The target is a DUF1566 domain-containing protein from Betaproteobacteria: MSKAQWMQENLKPGEIYAGLILGKEGQPDHHLFLLEAKPATKLNWEAAKAWAASVGGELPTRSEQSLLFANAKEQFEPYYYWSGEQDAGYPSFAWMQYFNGGNQYDDRKSSEYRARAVRRSIIE

The starting binder is an 84-residue minibinder: SPQAEALAELRRQVEAVVEERLREVRAQMRAEGRTSLSPEEVEAAQEPAEVRMEALLGGYQDLGPGILAELFNEMKHRFRQRLR

Predicted structure:
């Protein structure tokens, strides 16, 4: 199967293929797709998660955000975007990625940041 | 450039806020015979530093909200890491 044929069969309208995430600790690998949808405003973390679900996706993990930064940075504004990960050490905080410099930091879940949604396709 | 110089000066100022607040918190911990704080106590200890840093950031709005947010988040994260 050619790359072009695979993309035609696996991309949904408006999606950007961001690449492969390698599974760890017995987890399967997956293909990562960036969804076209964008929220109308910045959102707190719980609202960002709910928004991502409402458009058929999820917030990316930090590893997925790193892949998006490497392969699809032009699809983002140069600001912070929520990840789907809480900070385990500080449960009132969640992780995010800065899409200008690429650094990842956490902030209070009540703070408002940009969000994008991803779709995953498991590789068996 | 003038923007690079402004950012460097702001960084020095907010780093000084973090260090001063860490000294205050560690002094209080020693007075109480403590060696660690709970996550909630660390979050509460961070708030006075946030207020001080926000006041400083207010003087550098021409650097733009992206750069200011990155610096502020870096300093908040550093503060929490230093108290682990």
């Amino acid at each position: 199967m050619s790359k072009a044929q695979w993309m035609q069969e696996n991309l949904k309208p408006g999606e950007i293929y961001a690449g492969l995430i390698l599974g760890k600790e017995g987890q399967p690998d997956h293909h990562l797709f960036l969804l076209e949808a964008k929220p109308a405003t910045k959102l707190n973390w719980e609202a960002a998660k709910a928004w991502a679900a409402s458009v058929g996706g999820e917030l990316p993990t930090r590893s997925e955000q790193s892949l998006l930064f490497a392969n699809a940075k032009e699809q983002f504004e140069p600001y912070y975007y929520w990840s789907g990960e809480q900070d385990a050490g500080y449960p009132s905080f969640a992780w995010m990625q800065y899409f200008n410099g690429g650094n990842q930091y956490d902030d209070r879940k009540s703070s408002e940041y940009r969000a994008r949604a991803v779709r995953r396709s498991i590789i068996e | 450039s003038p923007q690079a110089e402004a950012l460097a000066e702001l960084r020095r100022q907010v780093e000084a806020v973090v260090e001063e607040r860490l000294r205050e918190v560690r002094a209080q911990m020693r007075a109480e015979g403590r060696t660690s704080l709970s996550p909630e106590e660390v979050e509460a200890a961070q708030e006075p530093a946030e207020v001080r840093m926000e006041a400083l950031l207010g003087g550098y709005q021409d650097l733009g909200p992206g750069i200011l947010a990155e610096l502020f988040n870096e300093m908040k994260h550093r503060f929490r890491q230093r108290l682990r």

The site combines strands bearing target Y80, F93, M96, Y98, Y105 and the charged D106, D107 and R108 with loops bearing K42, Y79, Y90 and R114. The binder meets it with helices 2 and 3. All structures and binding changes here are computational predictions, not experimental observations.

## Mutant 1

The predicted effect of P65→E, E70→L and E74→Q on binding, judged against the starting design, is about neutral. In binder helix 3, E65 gains salt bridges to target K42 and R114, L70 gives up a hydrogen bond to target N103, and Q74 stays against target Y105. Gains and losses may cancel. The starting design remains the running best.

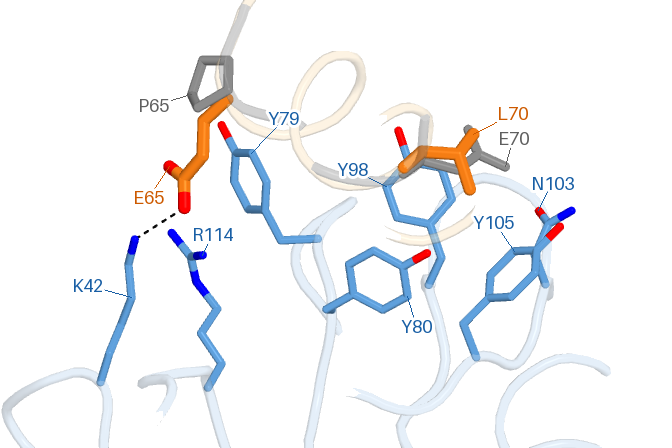
E70→L and P65→E near target K42, Y98, N103 and R114, with old side chains gray, new ones orange and target residues blue. Dashes in these pictures mark polar contacts in a single prediction; only those that persist from model to model count as bonds in the text.

## Mutant 2

With P65→E, I67→P and F72→Y on the binder, predicted affinity rises greatly. Where P65 only grazed target Y79, E65 rests against it and pairs with the positive target residues K42 and R114. Binder position 67 still only brushes target Y98, and 72 makes no lasting contact. Charge pairing plausibly helps, but E65 was also in the neutral first mutant, so its companions matter. All three replacements carry forward.

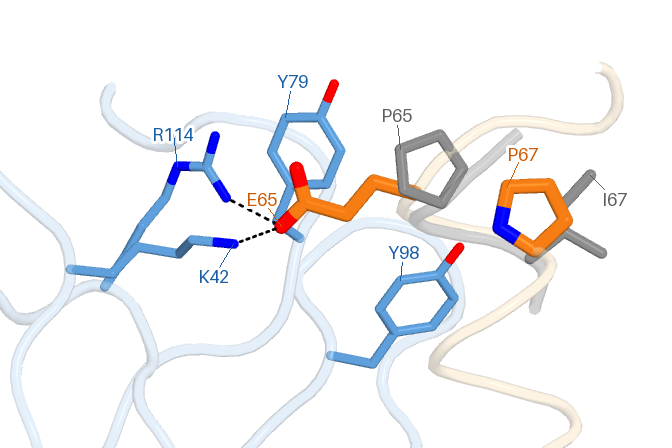
P65→E and I67→P with target K42, Y79, Y98 and R114.

## Mutant 3

The E70→L, E74→Q and H77→Q mutant is expected to be far less able to bind than the running best. Binder L70 spreads over target Y98, N103 and Y105, Q74 adds a hydrogen bond to Y105, and Q77 touches that ring as H77 did. These contacts do not explain the drop, and nothing is kept.

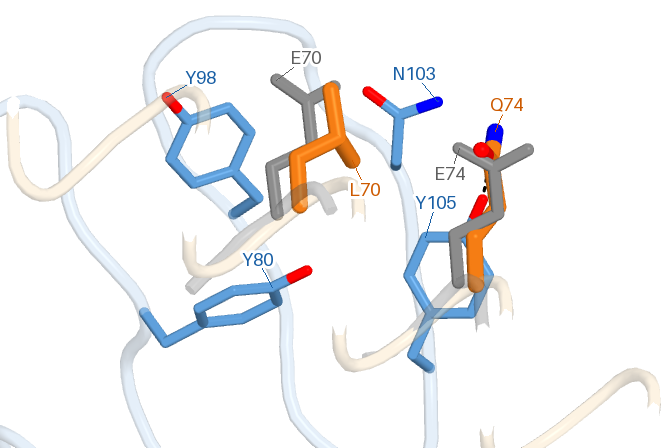
E70→L and E74→Q with target Y80, Y98, N103 and Y105.

## Mutant 4

E65→M, G66→P and E70→K give a large predicted affinity loss. The binder cannot be placed reliably, so any explanation rests on chemistry: methionine lacks the charge that paired with target K42 and R114, and proline may distort the backbone where binder G66 hydrogen-bonded to target Y98.

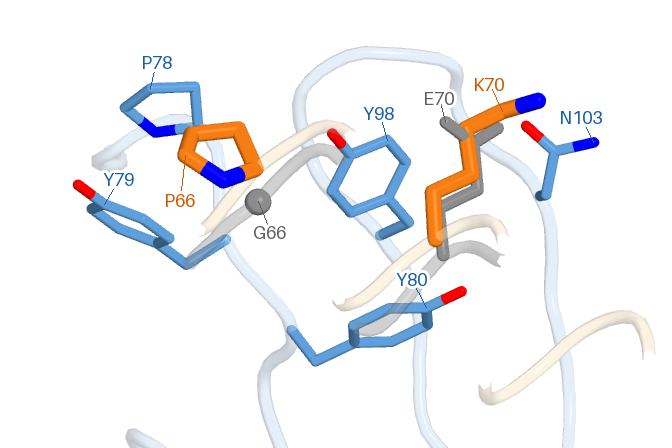
E70→K and G66→P with target Y79, Y80, Y98 and N103.

## Mutant 5

With Q61→P and E74→Q, the binder is predicted to bind more strongly than the running best. Binder loop position 61 has no stable target contact before or after, and Q74 lies against target Y105 as E74 did. Proline may stiffen the loop, or a neutral amide may suit the aromatic neighbor better. Both replacements carry forward.

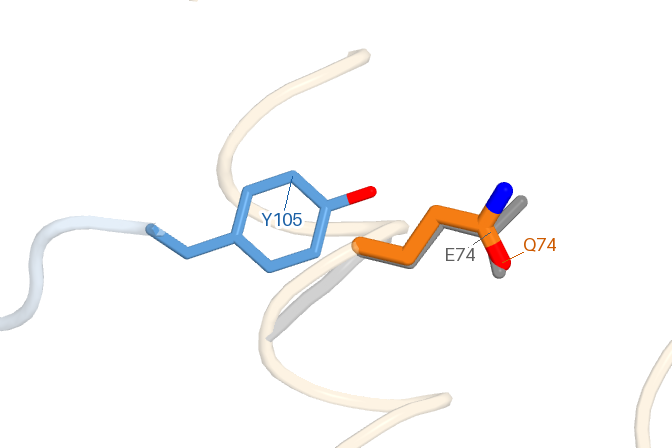
E74→Q with target Y105.

## Mutant 6

Carrying H77→Q, the modelled complex appears far less stable than the running best. Either binder side chain touches target Y105, so the contacts leave the loss unexplained, though histidine's flat ring may fit the tyrosine better in this setting. H77 stays.

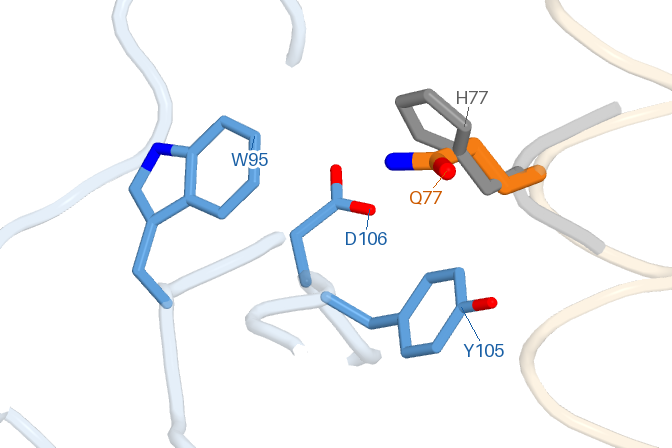
H77→Q with target W95, Y105 and D106.

## Mutant 7

The predicted effect of E70→L alone is a reduction in binding. Leucine lies against target Y98, N103 and Y105 but cannot keep glutamate's hydrogen bond to N103, and binder G66 loses its backbone bond to Y98. The added nonpolar contact seems not to repay the lost polar bonding.

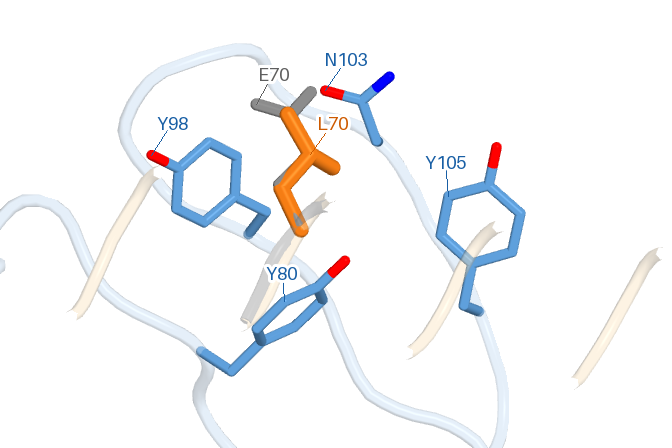
E70→L with target Y80, Y98, N103 and Y105.

## Mutant 8

With P39→T and E43→D in binder helix 2, computed affinity falls sharply. T39 touches target P91 as well as Y90. D43 gains a salt bridge to target R108 but loses contact with Y90 and the hydrogen bond to the S92 backbone. Aspartate may be too short, although losing the rigid proline could also contribute.

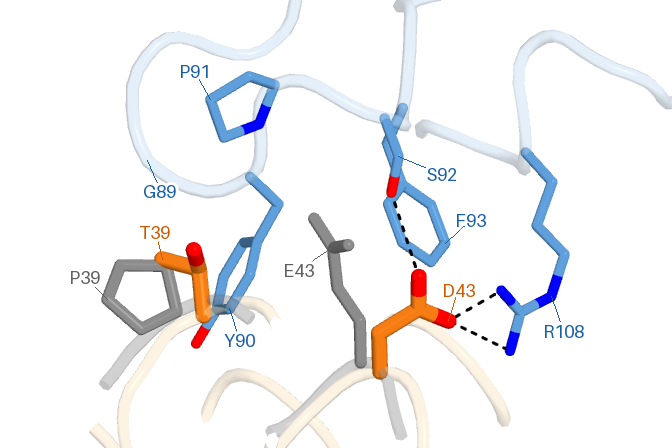
E43→D and P39→T with target Y90, P91, S92, F93 and R108.

## Mutant 9

E5→R with E70→L is expected to leave the binder less able to bind. Position 5, in binder helix 1, makes no lasting target contact either way. L70 again trades the hydrogen bond to target N103 for broader packing, which probably accounts for the decline, given its effect alone.

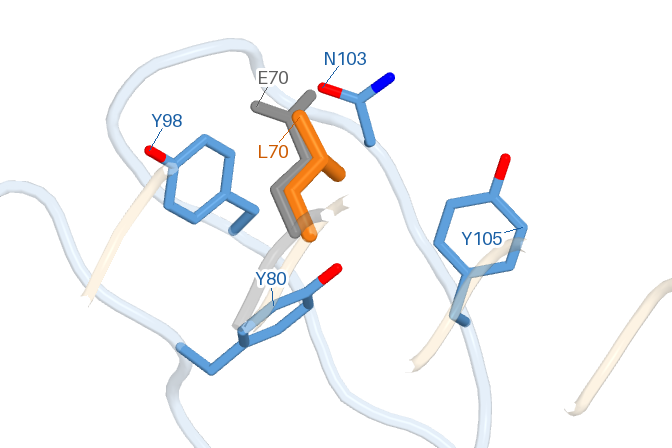
E70→L amid target Y80, Y98, N103 and Y105.

## Mutant 10

Q46→M and A69→L bring a large predicted affinity loss. Binder position 46 stays at the interface's fringe, while L69 meets target Y80 as alanine did. Farther off, binder V42 and E43 lose contact with target Y90, and binder K76 nears the like-charged target R108. Extra bulk at 69 may shift the binder, but its effect is not isolated.

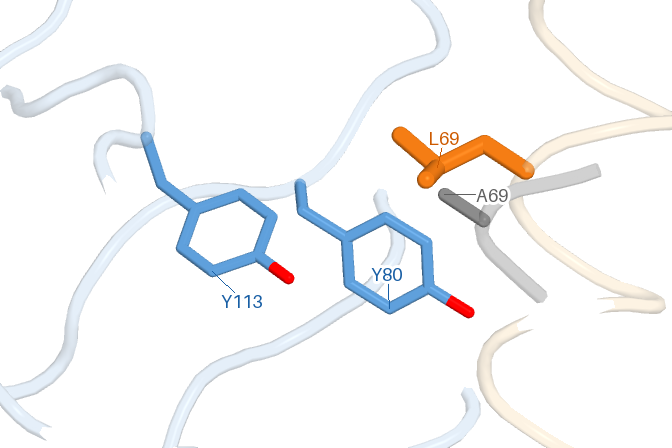
A69→L with target Y80 and Y113.

## Mutant 11

With E54→R, Y60→H and H77→Q, the binder is predicted to bind about as strongly as the running best, which stays. Binder positions 54 and 60 have no stable target contact, and Q77 still touches target Y105. Binder E70 gains a hydrogen bond to target Y80, while binder K76 swaps its salt bridge with target D107 for a bond to the D106 backbone. The other replacements apparently offset the cost of H77→Q, though how is unclear.

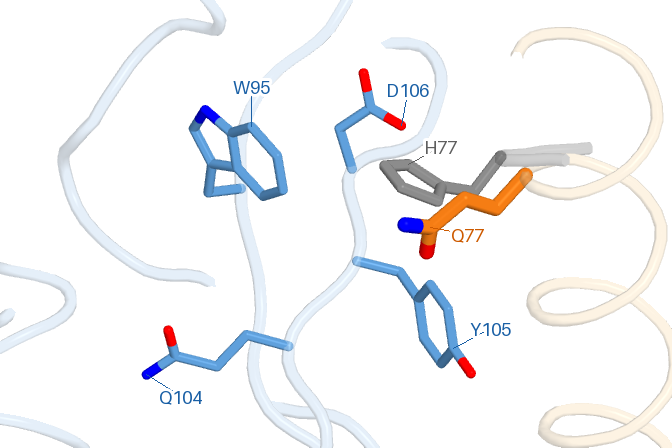
H77→Q with target W95, Q104, Y105 and D106.

## Mutant 12

Carrying E40→D, E47→D and E65→K, the modelled complex appears much less stable. Binder D40 loses touch with target P91, and binder D47 gains a salt bridge to target R108. Binder K65 loses the links to target K42, R114 and Y79. Placing a positive charge by that positive patch is a likely contributor.

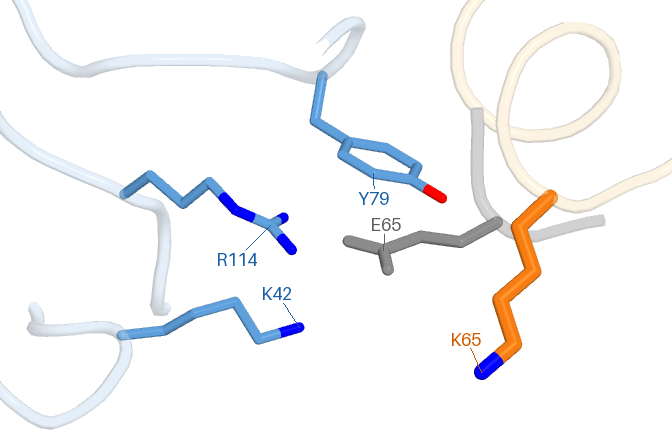
E65→K with target K42, Y79 and R114.

## Mutant 13

The predicted effect of N73→R is a large reduction in binding. In binder helix 3, arginine keeps asparagine's contacts with target Y80, M96, Y105 and Y113 and adds a salt bridge to D107, but binder A69 comes away from target Y80. The long, charged side chain may crowd this largely nonpolar patch.

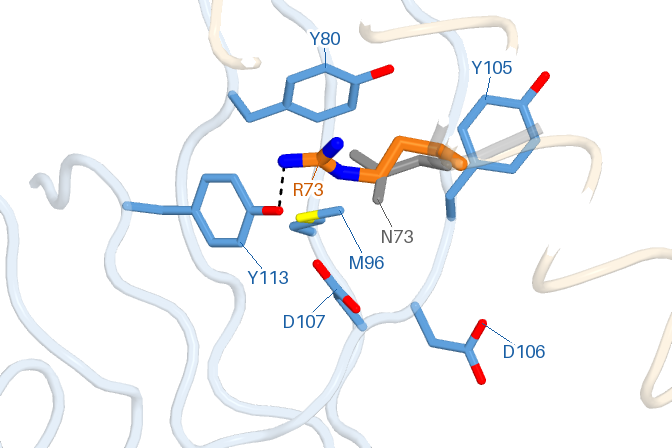
N73→R with target Y80, M96, Y105, D107 and Y113.

## Mutant 14

With P39→Y on the binder, predicted affinity decreases. Tyrosine keeps proline's contact with target Y90 and reaches P91, but binder E43 no longer rests against target S92. The larger ring may disturb how helix 2 sits on this loop.

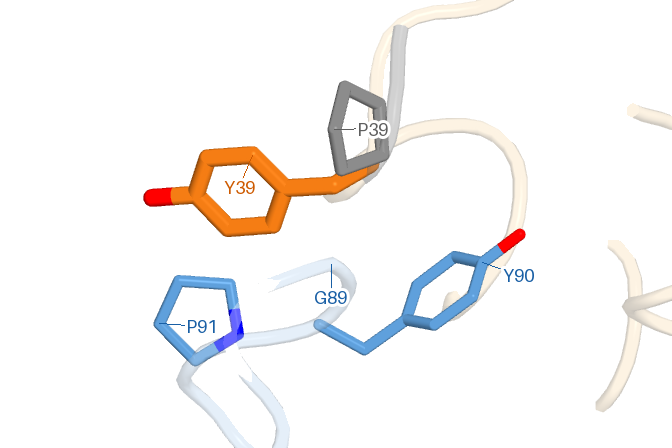
P39→Y with target G89, Y90 and P91.

## Mutant 15

E65→P and P67→I, both returns to starting residues, are expected to leave the binder far less able to bind. Binder P65 still touches target Y79 but forfeits the salt bridges to K42 and R114, while binder position 67 remains marginal to target Y98. This supports keeping E65 and P67 together, without separating their roles.

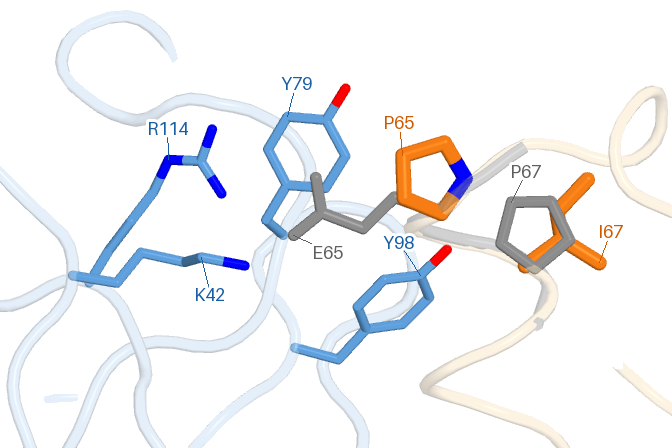
E65→P and P67→I with target K42, Y79, Y98 and R114.

## Mutant 16

E40→F and E50→L yield a large predicted affinity loss. Binder F40 leaves target P91, and binder L50 merely touches target R108 where glutamate formed a salt bridge. Binder E47 and E54 pair with that arginine instead, but binder E43 loses hydrogen bonds to it and to the target S92 backbone. The substitute pairings seem not to restore the original fit.

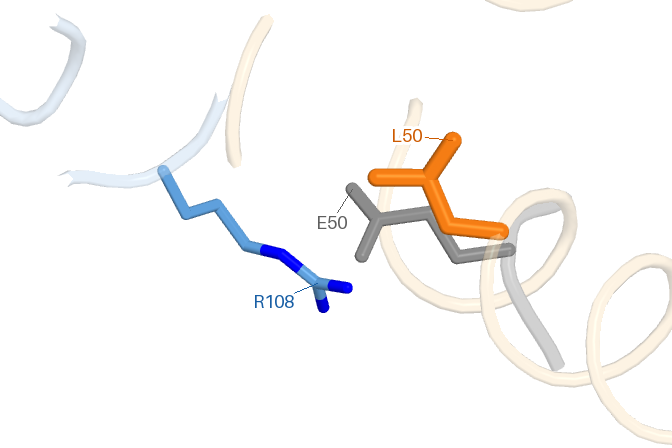
E50→L with target R108.

## Mutant 17

With N73→L, the binder is predicted to bind more strongly than the running best. Leucine gives up the hydrogen bond to target Y113, stays against Y80, M96 and Y105, and also touches D107. A moderately sized hydrophobic side chain probably suits this patch better than polar asparagine or long, charged arginine. The replacement is kept.

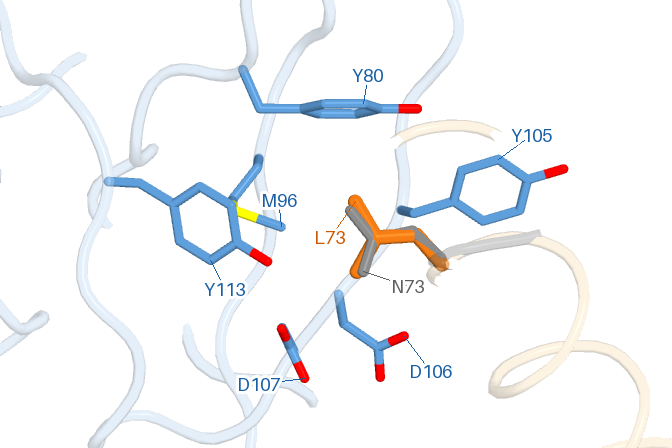
N73→L with target Y80, M96, Y105, D107 and Y113.

## What the target wants

The overall best design carries Q61→P, P65→E, I67→P, F72→Y, N73→L and E74→Q, and is predicted to bind far better than the start: SPQAEALAELRRQVEAVVEERLREVRAQMRAEGRTSLSPEEVEAAQEPAEVRMEALLGGYPDLGEGPLAELYLQMKHRFRQRLR

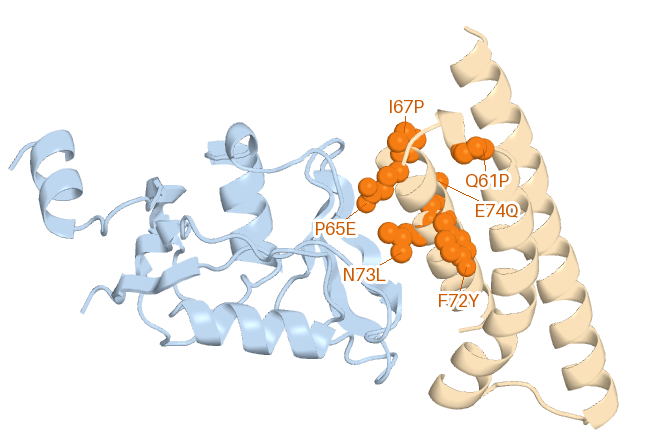
The final complex, with the target pale blue, the binder pale orange and changed side chains as orange spheres.

On binder helix 3, the predictions favor glutamate at 65 facing target K42 and R114, leucine at 73 among target Y80, M96 and Y105, and glutamate at 70 to hydrogen-bond with target N103. Against target Y105, they generally favor keeping binder H77. Binder P61, P67, Y72 and Q74 belong to favorable combinations, with individual contributions unresolved.

On helix 2, they favor compact P39 against target Y90, alongside E43 reaching target S92 and E50 pairing with target R108, although those glutamates were changed only in combinations. They disfavor arginine at 73, leucine at 70, tyrosine at 39, and combinations that remove the negative charge at 65 or enlarge G66 or A69. An added contact or salt bridge tends not to improve predicted binding when it displaces contacts already in place.